Changing an antibody Fv against a DUF4440 domain-containing protein

The starting design is an antibody Fv that sits across helices, a strand and a loop of a DUF4440 domain-containing protein from Actinomycetes. All structures and outcomes here come from computation, not measurement.

Target sequence: MRENDEVGQVLELERQLQRAETRRDRSRLVALLADDFVEIGASGVVWTKQSILELLGGESTADGIIEVHDLSGRILDVGVVLVQWTSRRSGRRARRSSIWRRTSDGWELVHHQGTPVVDGPPDRTG

Starting design: VH: EVQLVESGGGLVQPGGSLRLSCAASGFTFSNSFIHWVRQAPGKGLEWVASIFAAIGATSYADSVKGRFTISADTSKNTAYLQMNSLRAEDTAVYYCARFKNLAFAYWGQGTLVTVSS VL: DIQMTQSPSSLSASVGDRVTITCRASQSILKLLAWYQQKPGKAPKLLIYSASKLQSGVPSRFSGSRSGTDFTLTISSLQPEDFATYYCQQGLSFPYTFGQGTKVEIK

The predicted pose of the binder on its target:
Amino acid sequence: MRENDEVGQVLELERQLQRAETRRDRSRLVALLADDFVEIGASGVVWTKQSILELLGGESTADGIIEVHDLSGRILDVGVVLVQWTSRRSGRRARRSSIWRRTSDGWELVHHQGTPVVDGPPDRTG
Amino acid sequence: EVQLVESGGGLVQPGGSLRLSCAASGFTFSNSFIHWVRQAPGKGLEWVASIFAAIGATSYADSVKGRFTISADTSKNTAYLQMNSLRAEDTAVYYCARFKNLAFAYWGQGTLVTVSS
Amino acid sequence: DIQMTQSPSSLSASVGDRVTITCRASQSILKLLAWYQQKPGKAPKLLIYSASKLQSGVPSRFSGSRSGTDFTLTISSLQPEDFATYYCQQGLSFPYTFGQGTKVEIK
Repeated sequence: MRENDEVGQVLELERQLQRAETRRDRSRLVALLADDFVEIGASGVVWTKQSILELLGGESTADGIIEVHDLSGRILDVGVVLVQWTSRRSGRRARRSSIWRRTSDGWELVHHQGTPVVDGPPDRTG
Repeated sequence: EVQLVESGGGLVQPGGSLRLSCAASGFTFSNSFIHWVRQAPGKGLEWVASIFAAIGATSYADSVKGRFTISADTSKNTAYLQMNSLRAEDTAVYYCARFKNLAFAYWGQGTLVTVSS
Repeated sequence: DIQMTQSPSSLSASVGDRVTITCRASQSILKLLAWYQQKPGKAPKLLIYSASKLQSGVPSRFSGSRSGTDFTLTISSLQPEDFATYYCQQGLSFPYTFGQGTKVEIK
């Protein structure tokens, strides 16, 4: 299996996860998330596959479209891909990392972490 | 070891109020959904309400919306179910439960609420 | 709401019998189906999750299977402690819903 094919497949899956259509599709989410999936949110809240699915199925509503910027990926090991990108949602940016693992049927997301970026010009005068 | 201990059940008149508590231990309370599931005498199981304590996200069954409020106190590792405008059909054993692998893997012993004149 | 229809509502069986209980979902729930055992005066106990996975500490005589939206709980050789009421539950979406229960009684 060629490395470029695998990274490309995983990058497309990462993009798909950010689409509203996919996030509303419970079947698709269940297929894409590993049973041991963990996400560490910007606030430090730890989300599991369990709690993400409960949250998305509840009465709370997610707002805004998540823009994907600077998406890149590289192979860490056979069947393991690291993905990095910058998100923008409602004017706020976060740096994102994801770890995908190969399965018999494709790929599953094992880990995702977002780190918020403080938007504003850097301080340049001393 | 995961433990869930309900309390606060009792006899109450229709239209009355009661607050149930679910004391939790053995897991990270703030990063878990806590659920209430009830069972009327001789009947099946009905999911009632859920909360994710860290952000206060809640969901309610249609049968209790507007009357019941679920809340959590992370400093006490305790979830609460405030039940207002109680009706005879709210008579049930109320269980506190935790979901794992998309199933209710952990249950408390239950607390009985009886709504009767 | 996803309706879970359980059958039979009750059955009588002897120790050693093979017992089969079925549950049908009104729409696809994938494999996100759990089975519970409940004895009088006790909380439900999880037996099977994800349609066929055995919960830790549950005897291997319990098994679950799926065909589309039809799910089956099987007890291969009924034991005295297995006389109880059994419930299925879908774990896909709110409101989480349960079947109406199957009471397994001694013959």

Binder residues are marked HC (heavy chain) or LC (light chain), and unmarked residues belong to the target. Numbering is sequential along each chain, not by an antibody scheme.

At the start, HC Phe33, HC Phe99, HC Leu102 and LC Phe94 lie along the target helix bearing Gln50 and Glu54, and HC His35 hydrogen-bonds to Glu54. CDR-H2 covers Val45 and Trp47 on the strand, while HC Lys65 forms a salt bridge with Glu59 in the loop. The light chain also meets a second helix, at Arg26, Ser27 and Val30. Each round changes the parent, meaning the best design so far.

1. What does leucine in place of HC Phe99, in CDR-H3, do? It is predicted to strengthen binding and is carried forward. Phenylalanine rests against Gln50 and Glu54; leucine keeps the Glu54 contact and hydrogen-bonds to Gln50 through its backbone. HC Ser59 gains contact with Gly58 and LC Ser93 with Arg26, while HC Ala54 leaves Val45. A smaller hydrophobic side chain may let the loop settle better against the helix.

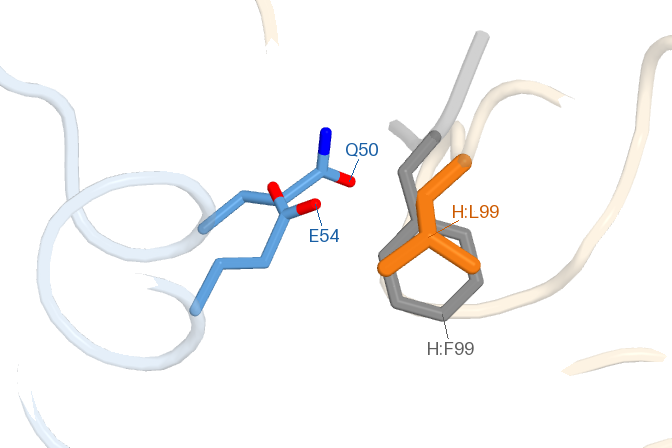
Leucine in place of HC Phe99 beside Gln50 and Glu54, with the old side chain gray, the new one orange and target residues blue. These views use one predicted model apiece and draw its polar contacts as dashes; the text counts only contacts that most of the models share.

2. What follows from aspartate in place of HC Asn31 (CDR-H1) and isoleucine in place of LC Leu30 (CDR-L1)? Predicted binding is about the same, so the parent stays. Aspartate loses the hydrogen bond that asparagine makes to the Val46 backbone, while isoleucine covers Ser27 and Val30 much as leucine does. Both positions seem to allow some variation.

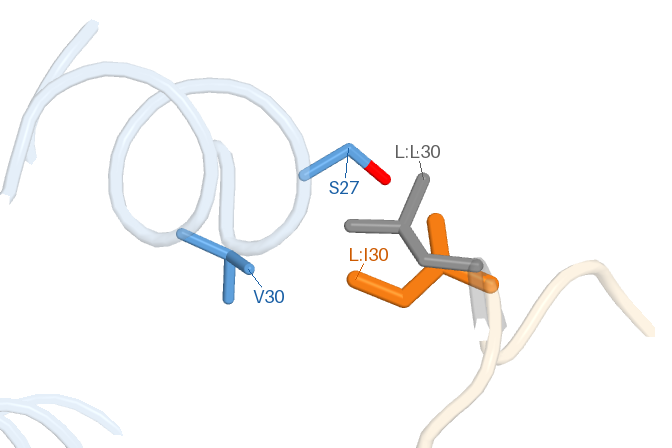
Isoleucine in place of LC Leu30, with Ser27 and Val30.

3. How does arginine in place of HC Thr58, in CDR-H2, fare? It leaves predicted binding essentially unchanged and is not kept. Threonine shares a backbone-to-backbone hydrogen bond with Glu59, whereas arginine only grazes that residue. Their opposite charges produce no salt bridge.

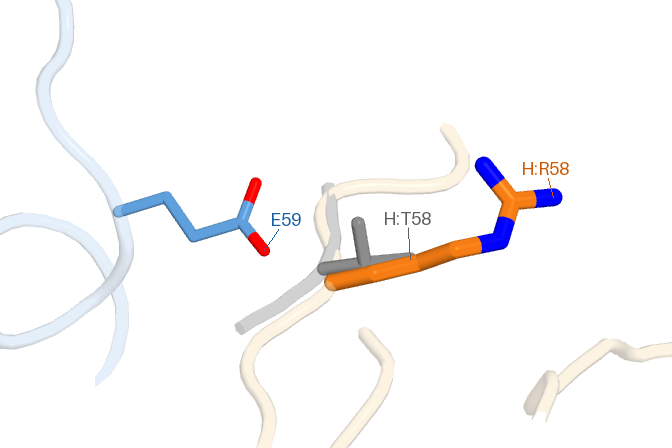
Arginine in place of HC Thr58, with Glu59.

4. What about phenylalanine in place of HC Leu102 (CDR-H3) with lysine in place of LC Tyr96 (CDR-L3)? The pair is predicted to boost binding, and both changes enter the parent. Phenylalanine retains leucine's contacts with Gln50 and Leu53 and also reaches Lys49. Tyrosine only brushes Glu54, and lysine finds no lasting partner. HC Ser59 and HC Tyr60 gain hydrogen bonds to Glu59. The ring's wider coverage of the helix may help, but this round does not separate the two changes.

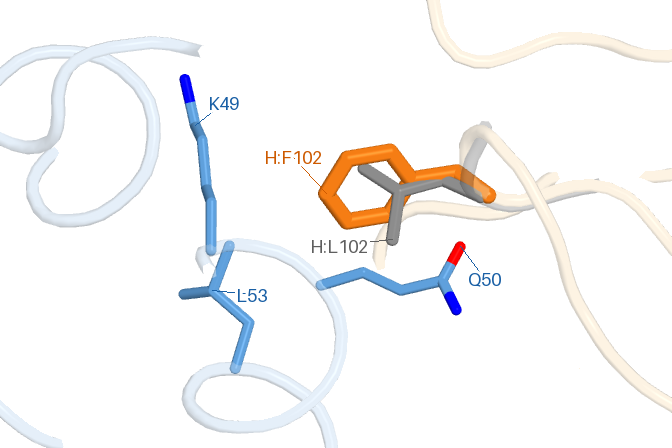
Phenylalanine in place of HC Leu102, with Lys49, Gln50 and Leu53.

5. What happens with isoleucine in place of HC Phe102? It is predicted to weaken binding, so phenylalanine stays. Isoleucine holds Gln50 but loses Lys49 and Leu53. HC Lys100 gains a backbone hydrogen bond to Gln50, but the two new bonds to Glu59 disappear. Hydrophobicity alone seems insufficient here, and the ring's reach probably matters.

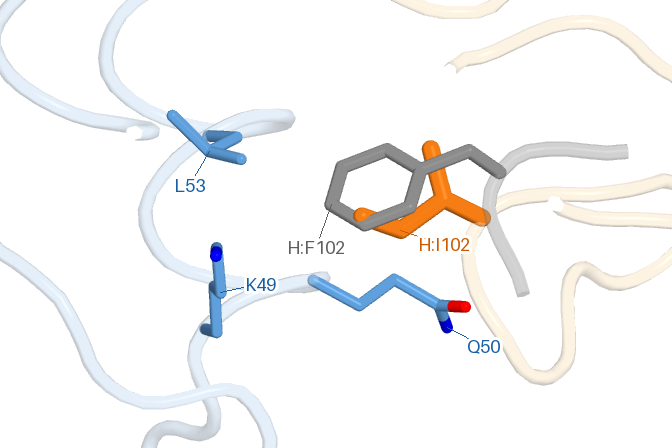
Isoleucine in place of HC Phe102, with Lys49, Gln50 and Leu53.

6. What comes of leucine in place of both HC Phe33 (CDR-H1) and LC Phe94 (CDR-L3)? This is predicted to diminish binding greatly, and the parent stands. HC Leu33 keeps Ser51 and Glu54 but trades Leu55 for Gln50. LC Leu94 loses Gly57 and scarcely reaches Glu54. The HC His35 bond to Glu54 and two bonds to Glu59 also go. One or both rings may seat the helix for these polar contacts.

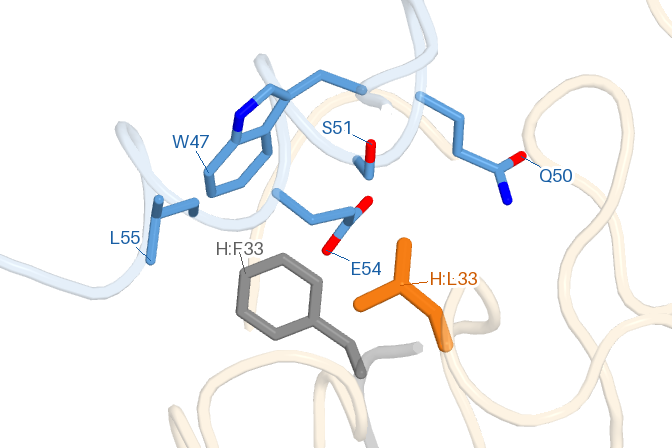
Leucine in place of HC Phe33, with Trp47, Gln50, Ser51, Glu54 and Leu55.

7. How do tryptophan in place of HC Ile55 (CDR-H2) and tyrosine in place of HC Lys100 (CDR-H3) fare? They are predicted to weaken binding sharply and are dropped. Tryptophan adds Val45 to isoleucine's contact with Trp47, and tyrosine's backbone bonds to Gln50, which lysine hardly meets. Only the HC Tyr60 bond to Glu59 is lost, so the contacts do not explain so large a decline.

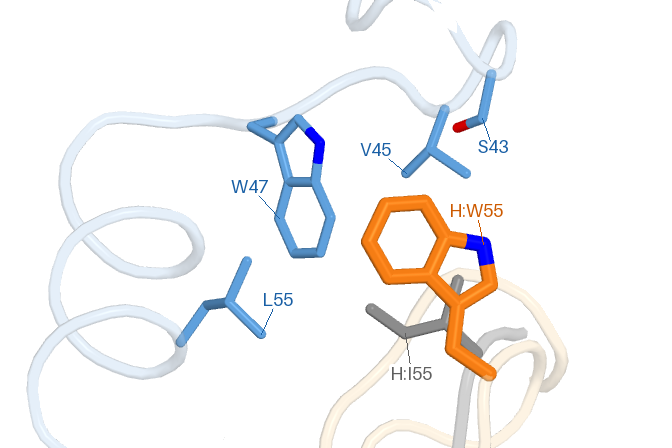
Tryptophan in place of HC Ile55, with Ser43, Val45, Trp47 and Leu55.

8. What is the effect of tyrosine in place of HC Phe33 with threonine in place of HC Leu99? Together they are predicted to diminish binding severely, and neither is kept. The parent's two side chains cover Gln50, Ser51, Glu54 and Leu55 between them, but the variant cannot be placed reliably on the target. Each change adds a hydroxyl, which may be costly to bury, though neither can be blamed alone.

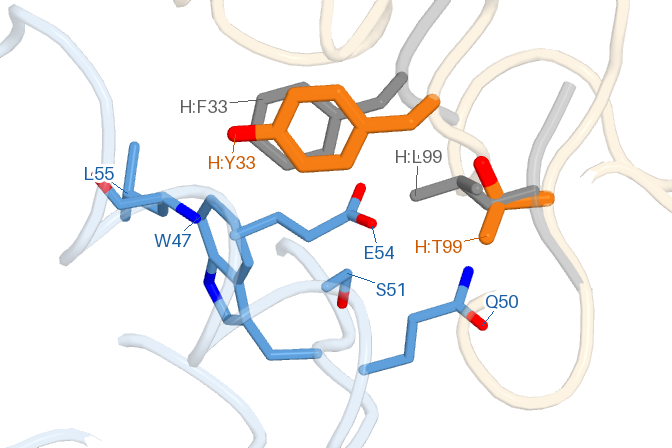
Tyrosine in place of HC Phe33 and threonine in place of HC Leu99, with Trp47, Gln50, Ser51, Glu54 and Leu55.

9. What does aspartate in place of HC Phe33 do? It is predicted to weaken binding greatly, leaving the parent in place. No dependable arrangement of the complex emerges, so the new contacts are unknown. Removing the ring from Leu55 while putting a negative charge near Glu54 is a plausible cause.

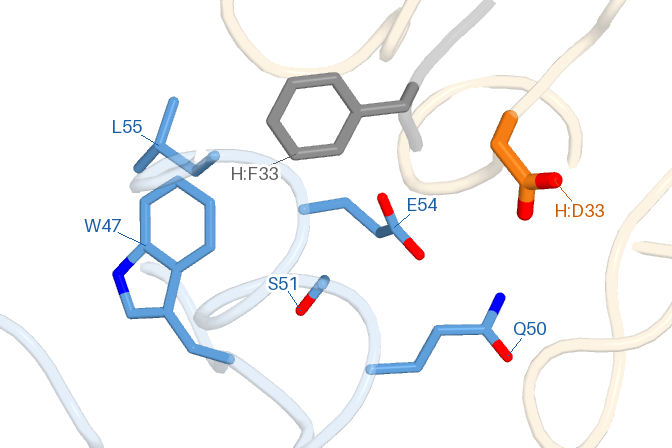
Aspartate in place of HC Phe33, with Trp47, Gln50, Ser51, Glu54 and Leu55.

10. What follows from phenylalanine in place of LC Leu32 (CDR-L1) and tyrosine in place of LC Lys96? These changes are predicted to strengthen binding and give the new parent. Phenylalanine lies against Val30, which leucine only skims. The restored tyrosine, unlike lysine, rests on Glu54 and hydrogen-bonds to it, although HC Asn31 loses its bond to Val46. Better hydrophobic cover, another partner for the carboxylate, or both could explain the gain.

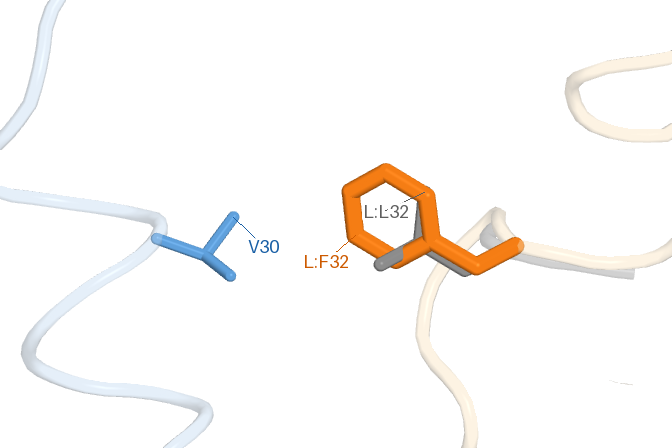
Phenylalanine in place of LC Leu32, with Val30.

11. What about glutamine in place of HC Asn31 with aspartate in place of LC Ser93 (CDR-L3)? Predicted binding holds roughly steady, and the parent is retained. Glutamine, like asparagine, stays at the fringe of Val45 and Val46. Aspartate keeps serine's contact with Arg26 and adds a salt bridge, whose benefit may be offset by the cost of drawing charges out of water.

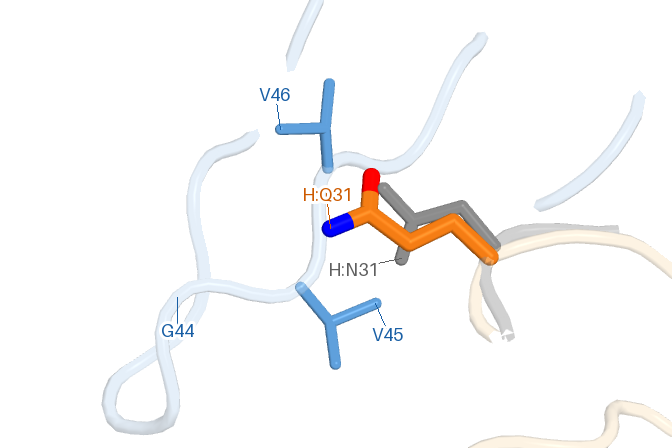
Glutamine in place of HC Asn31, with Gly44, Val45 and Val46.

12. What happens with methionine in place of HC Phe52 (CDR-H2) and glutamine in place of HC Phe102? The combination is predicted to diminish binding and is set aside. Methionine keeps Trp47 but loses Val45. Glutamine adds a hydrogen bond to Gln50 and still meets Leu53, but gives up the ring's packing against Lys49 and Gln50. HC Tyr60 and HC Leu99 also lose backbone bonds. Lost aromatic packing at either site may outweigh the added bond.

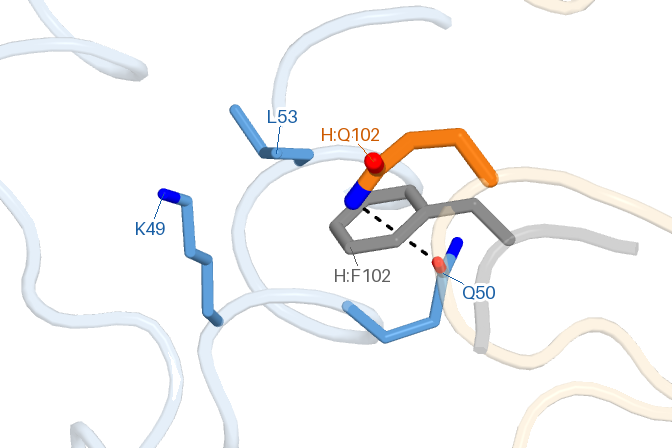
Glutamine in place of HC Phe102, with Lys49, Gln50 and Leu53.

13. What comes of histidine in place of HC Phe33 and leucine in place of HC Lys100? They are predicted to weaken binding substantially, so the parent stays. Histidine keeps Ser51 but loses Glu54 and Leu55, and the HC His35 bond to Glu54 and two bonds to Glu59 vanish. Leucine, like lysine, hardly meets Gln50. The contacts point toward the smaller, more polar ring, though the round does not isolate it.

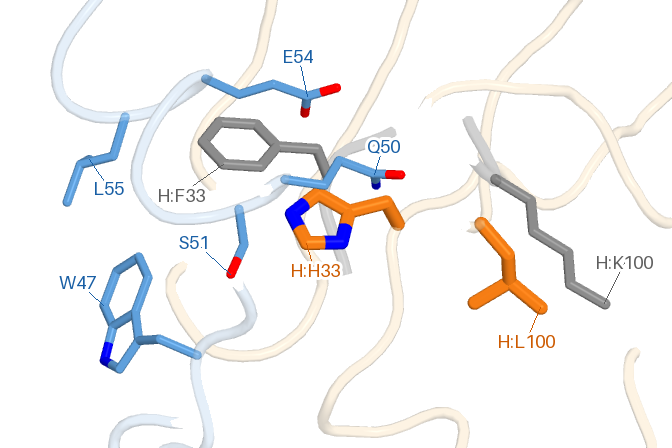
Histidine in place of HC Phe33 and leucine in place of HC Lys100, with Trp47, Gln50, Ser51, Glu54 and Leu55.

14. How do histidine in place of HC Thr58 and leucine in place of HC Phe102 fare? The pair is predicted to diminish binding sharply and is discarded. Histidine loses threonine's backbone bond with Glu59, and leucine holds Gln50 without Lys49 or Leu53. Hydrogen bonds from HC Tyr60 to Glu59 and from LC Tyr96 to Glu54 also go, suggesting that the interface loosens at both helix and loop.

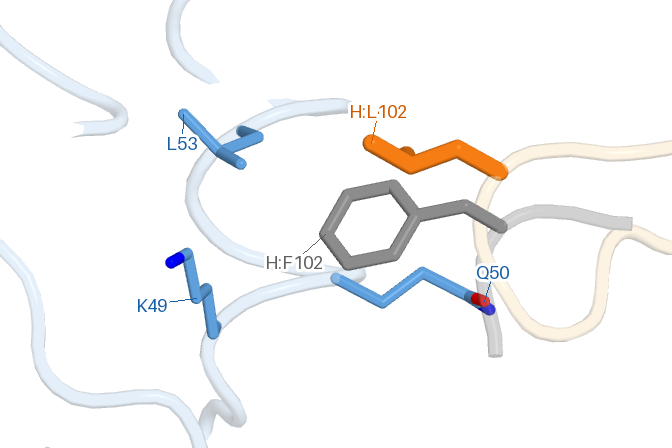
Leucine in place of HC Phe102, with Lys49, Gln50 and Leu53.

15. What is the effect of glutamine in place of HC Leu99? This single change is predicted to weaken binding greatly and is not kept. Leucine fits against Gln50 and Glu54, whereas the variant's placement is too uncertain to read. The site probably favors a nonpolar group against the carbon stems of those polar residues.

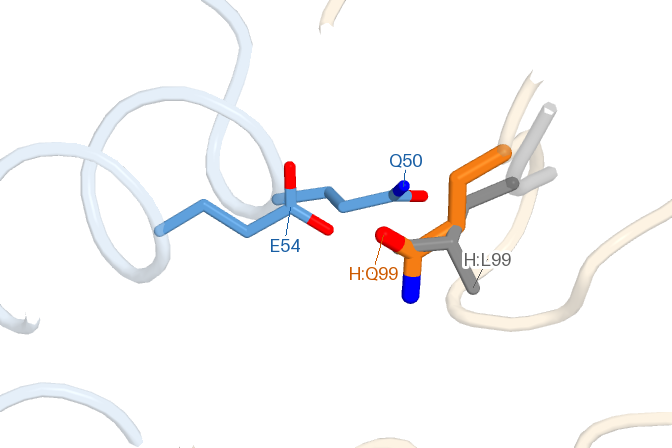
Glutamine in place of HC Leu99, with Gln50 and Glu54.

16. What does valine in place of HC Phe33 do? It is predicted to diminish binding severely, and phenylalanine remains. The modelled complex is unreliable, so no new contacts can be assigned. Valine is hydrophobic but is probably too short to span Ser51, Glu54 and Leu55 as the ring does.

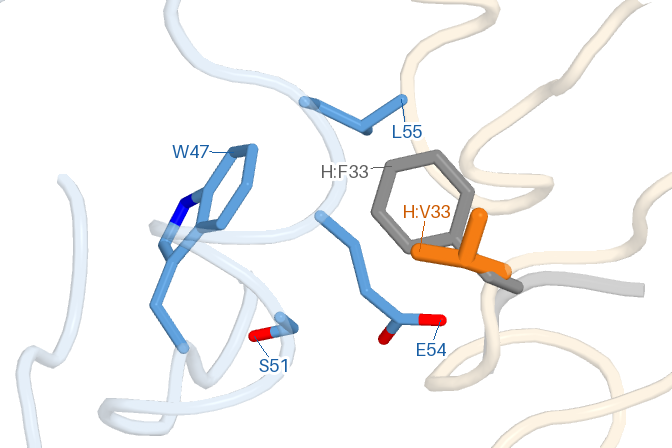
Valine in place of HC Phe33, with Trp47, Ser51, Glu54 and Leu55.

17. What follows from valine in place of HC Leu99 and leucine in place of HC Phe102? Together they are predicted to weaken binding sharply, and the parent stands. Valine keeps Glu54 but loses both packing and its backbone bond with Gln50. HC Leu102 retains Gln50 and Leu53 but misses Lys49. Two smaller side chains may leave the helix poorly covered, though their shares are unknown.

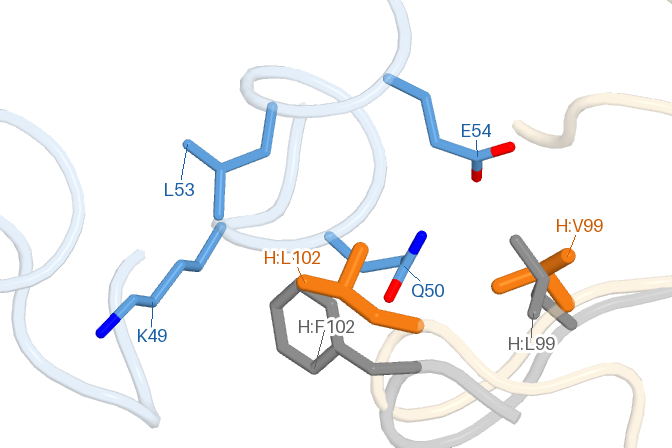
Valine in place of HC Leu99 and leucine in place of HC Phe102, with Lys49, Gln50, Leu53 and Glu54.

The best design comes from round 10 and differs from the start by HC Leu99, HC Phe102 and LC Phe32. Together these are predicted to strengthen binding greatly, with moderate confidence in the modelled interface.

Final design: VH: EVQLVESGGGLVQPGGSLRLSCAASGFTFSNSFIHWVRQAPGKGLEWVASIFAAIGATSYADSVKGRFTISADTSKNTAYLQMNSLRAEDTAVYYCARLKNFAFAYWGQGTLVTVSS VL: DIQMTQSPSSLSASVGDRVTITCRASQSILKFLAWYQQKPGKAPKLLIYSASKLQSGVPSRFSGSRSGTDFTLTISSLQPEDFATYYCQQGLSFPYTFGQGTKVEIK

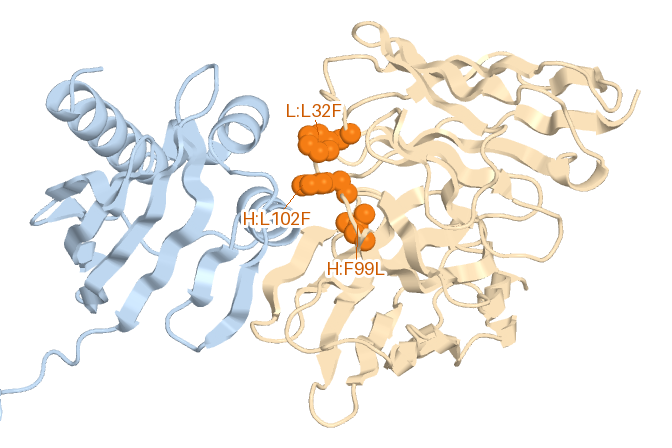
The whole final complex, with the target pale blue, the binder pale orange and side chains that differ from the start as orange spheres.

The predictions favor close hydrophobic cover of the target helix from Lys49 to Leu55: phenylalanine at HC 33, leucine at HC 99 and phenylalanine at HC 102. In the favored design, HC His35 and LC Tyr96 hydrogen-bond to Glu54, the CDR-H3 backbone holds Gln50, and HC 58 to 60 and HC Lys65 engage Glu59. Paired changes give less direct support for phenylalanine at LC 32 over Val30, at LC 94 beside Glu54 and at HC 52 on the strand.

The predictions argue against smaller or more polar side chains at HC 33 and HC 102, and against polar ones at HC 99. They also disfavor adding bulky rings at HC 55 and HC 100 together, and show no clear reward for new charges near Arg26 or Glu59.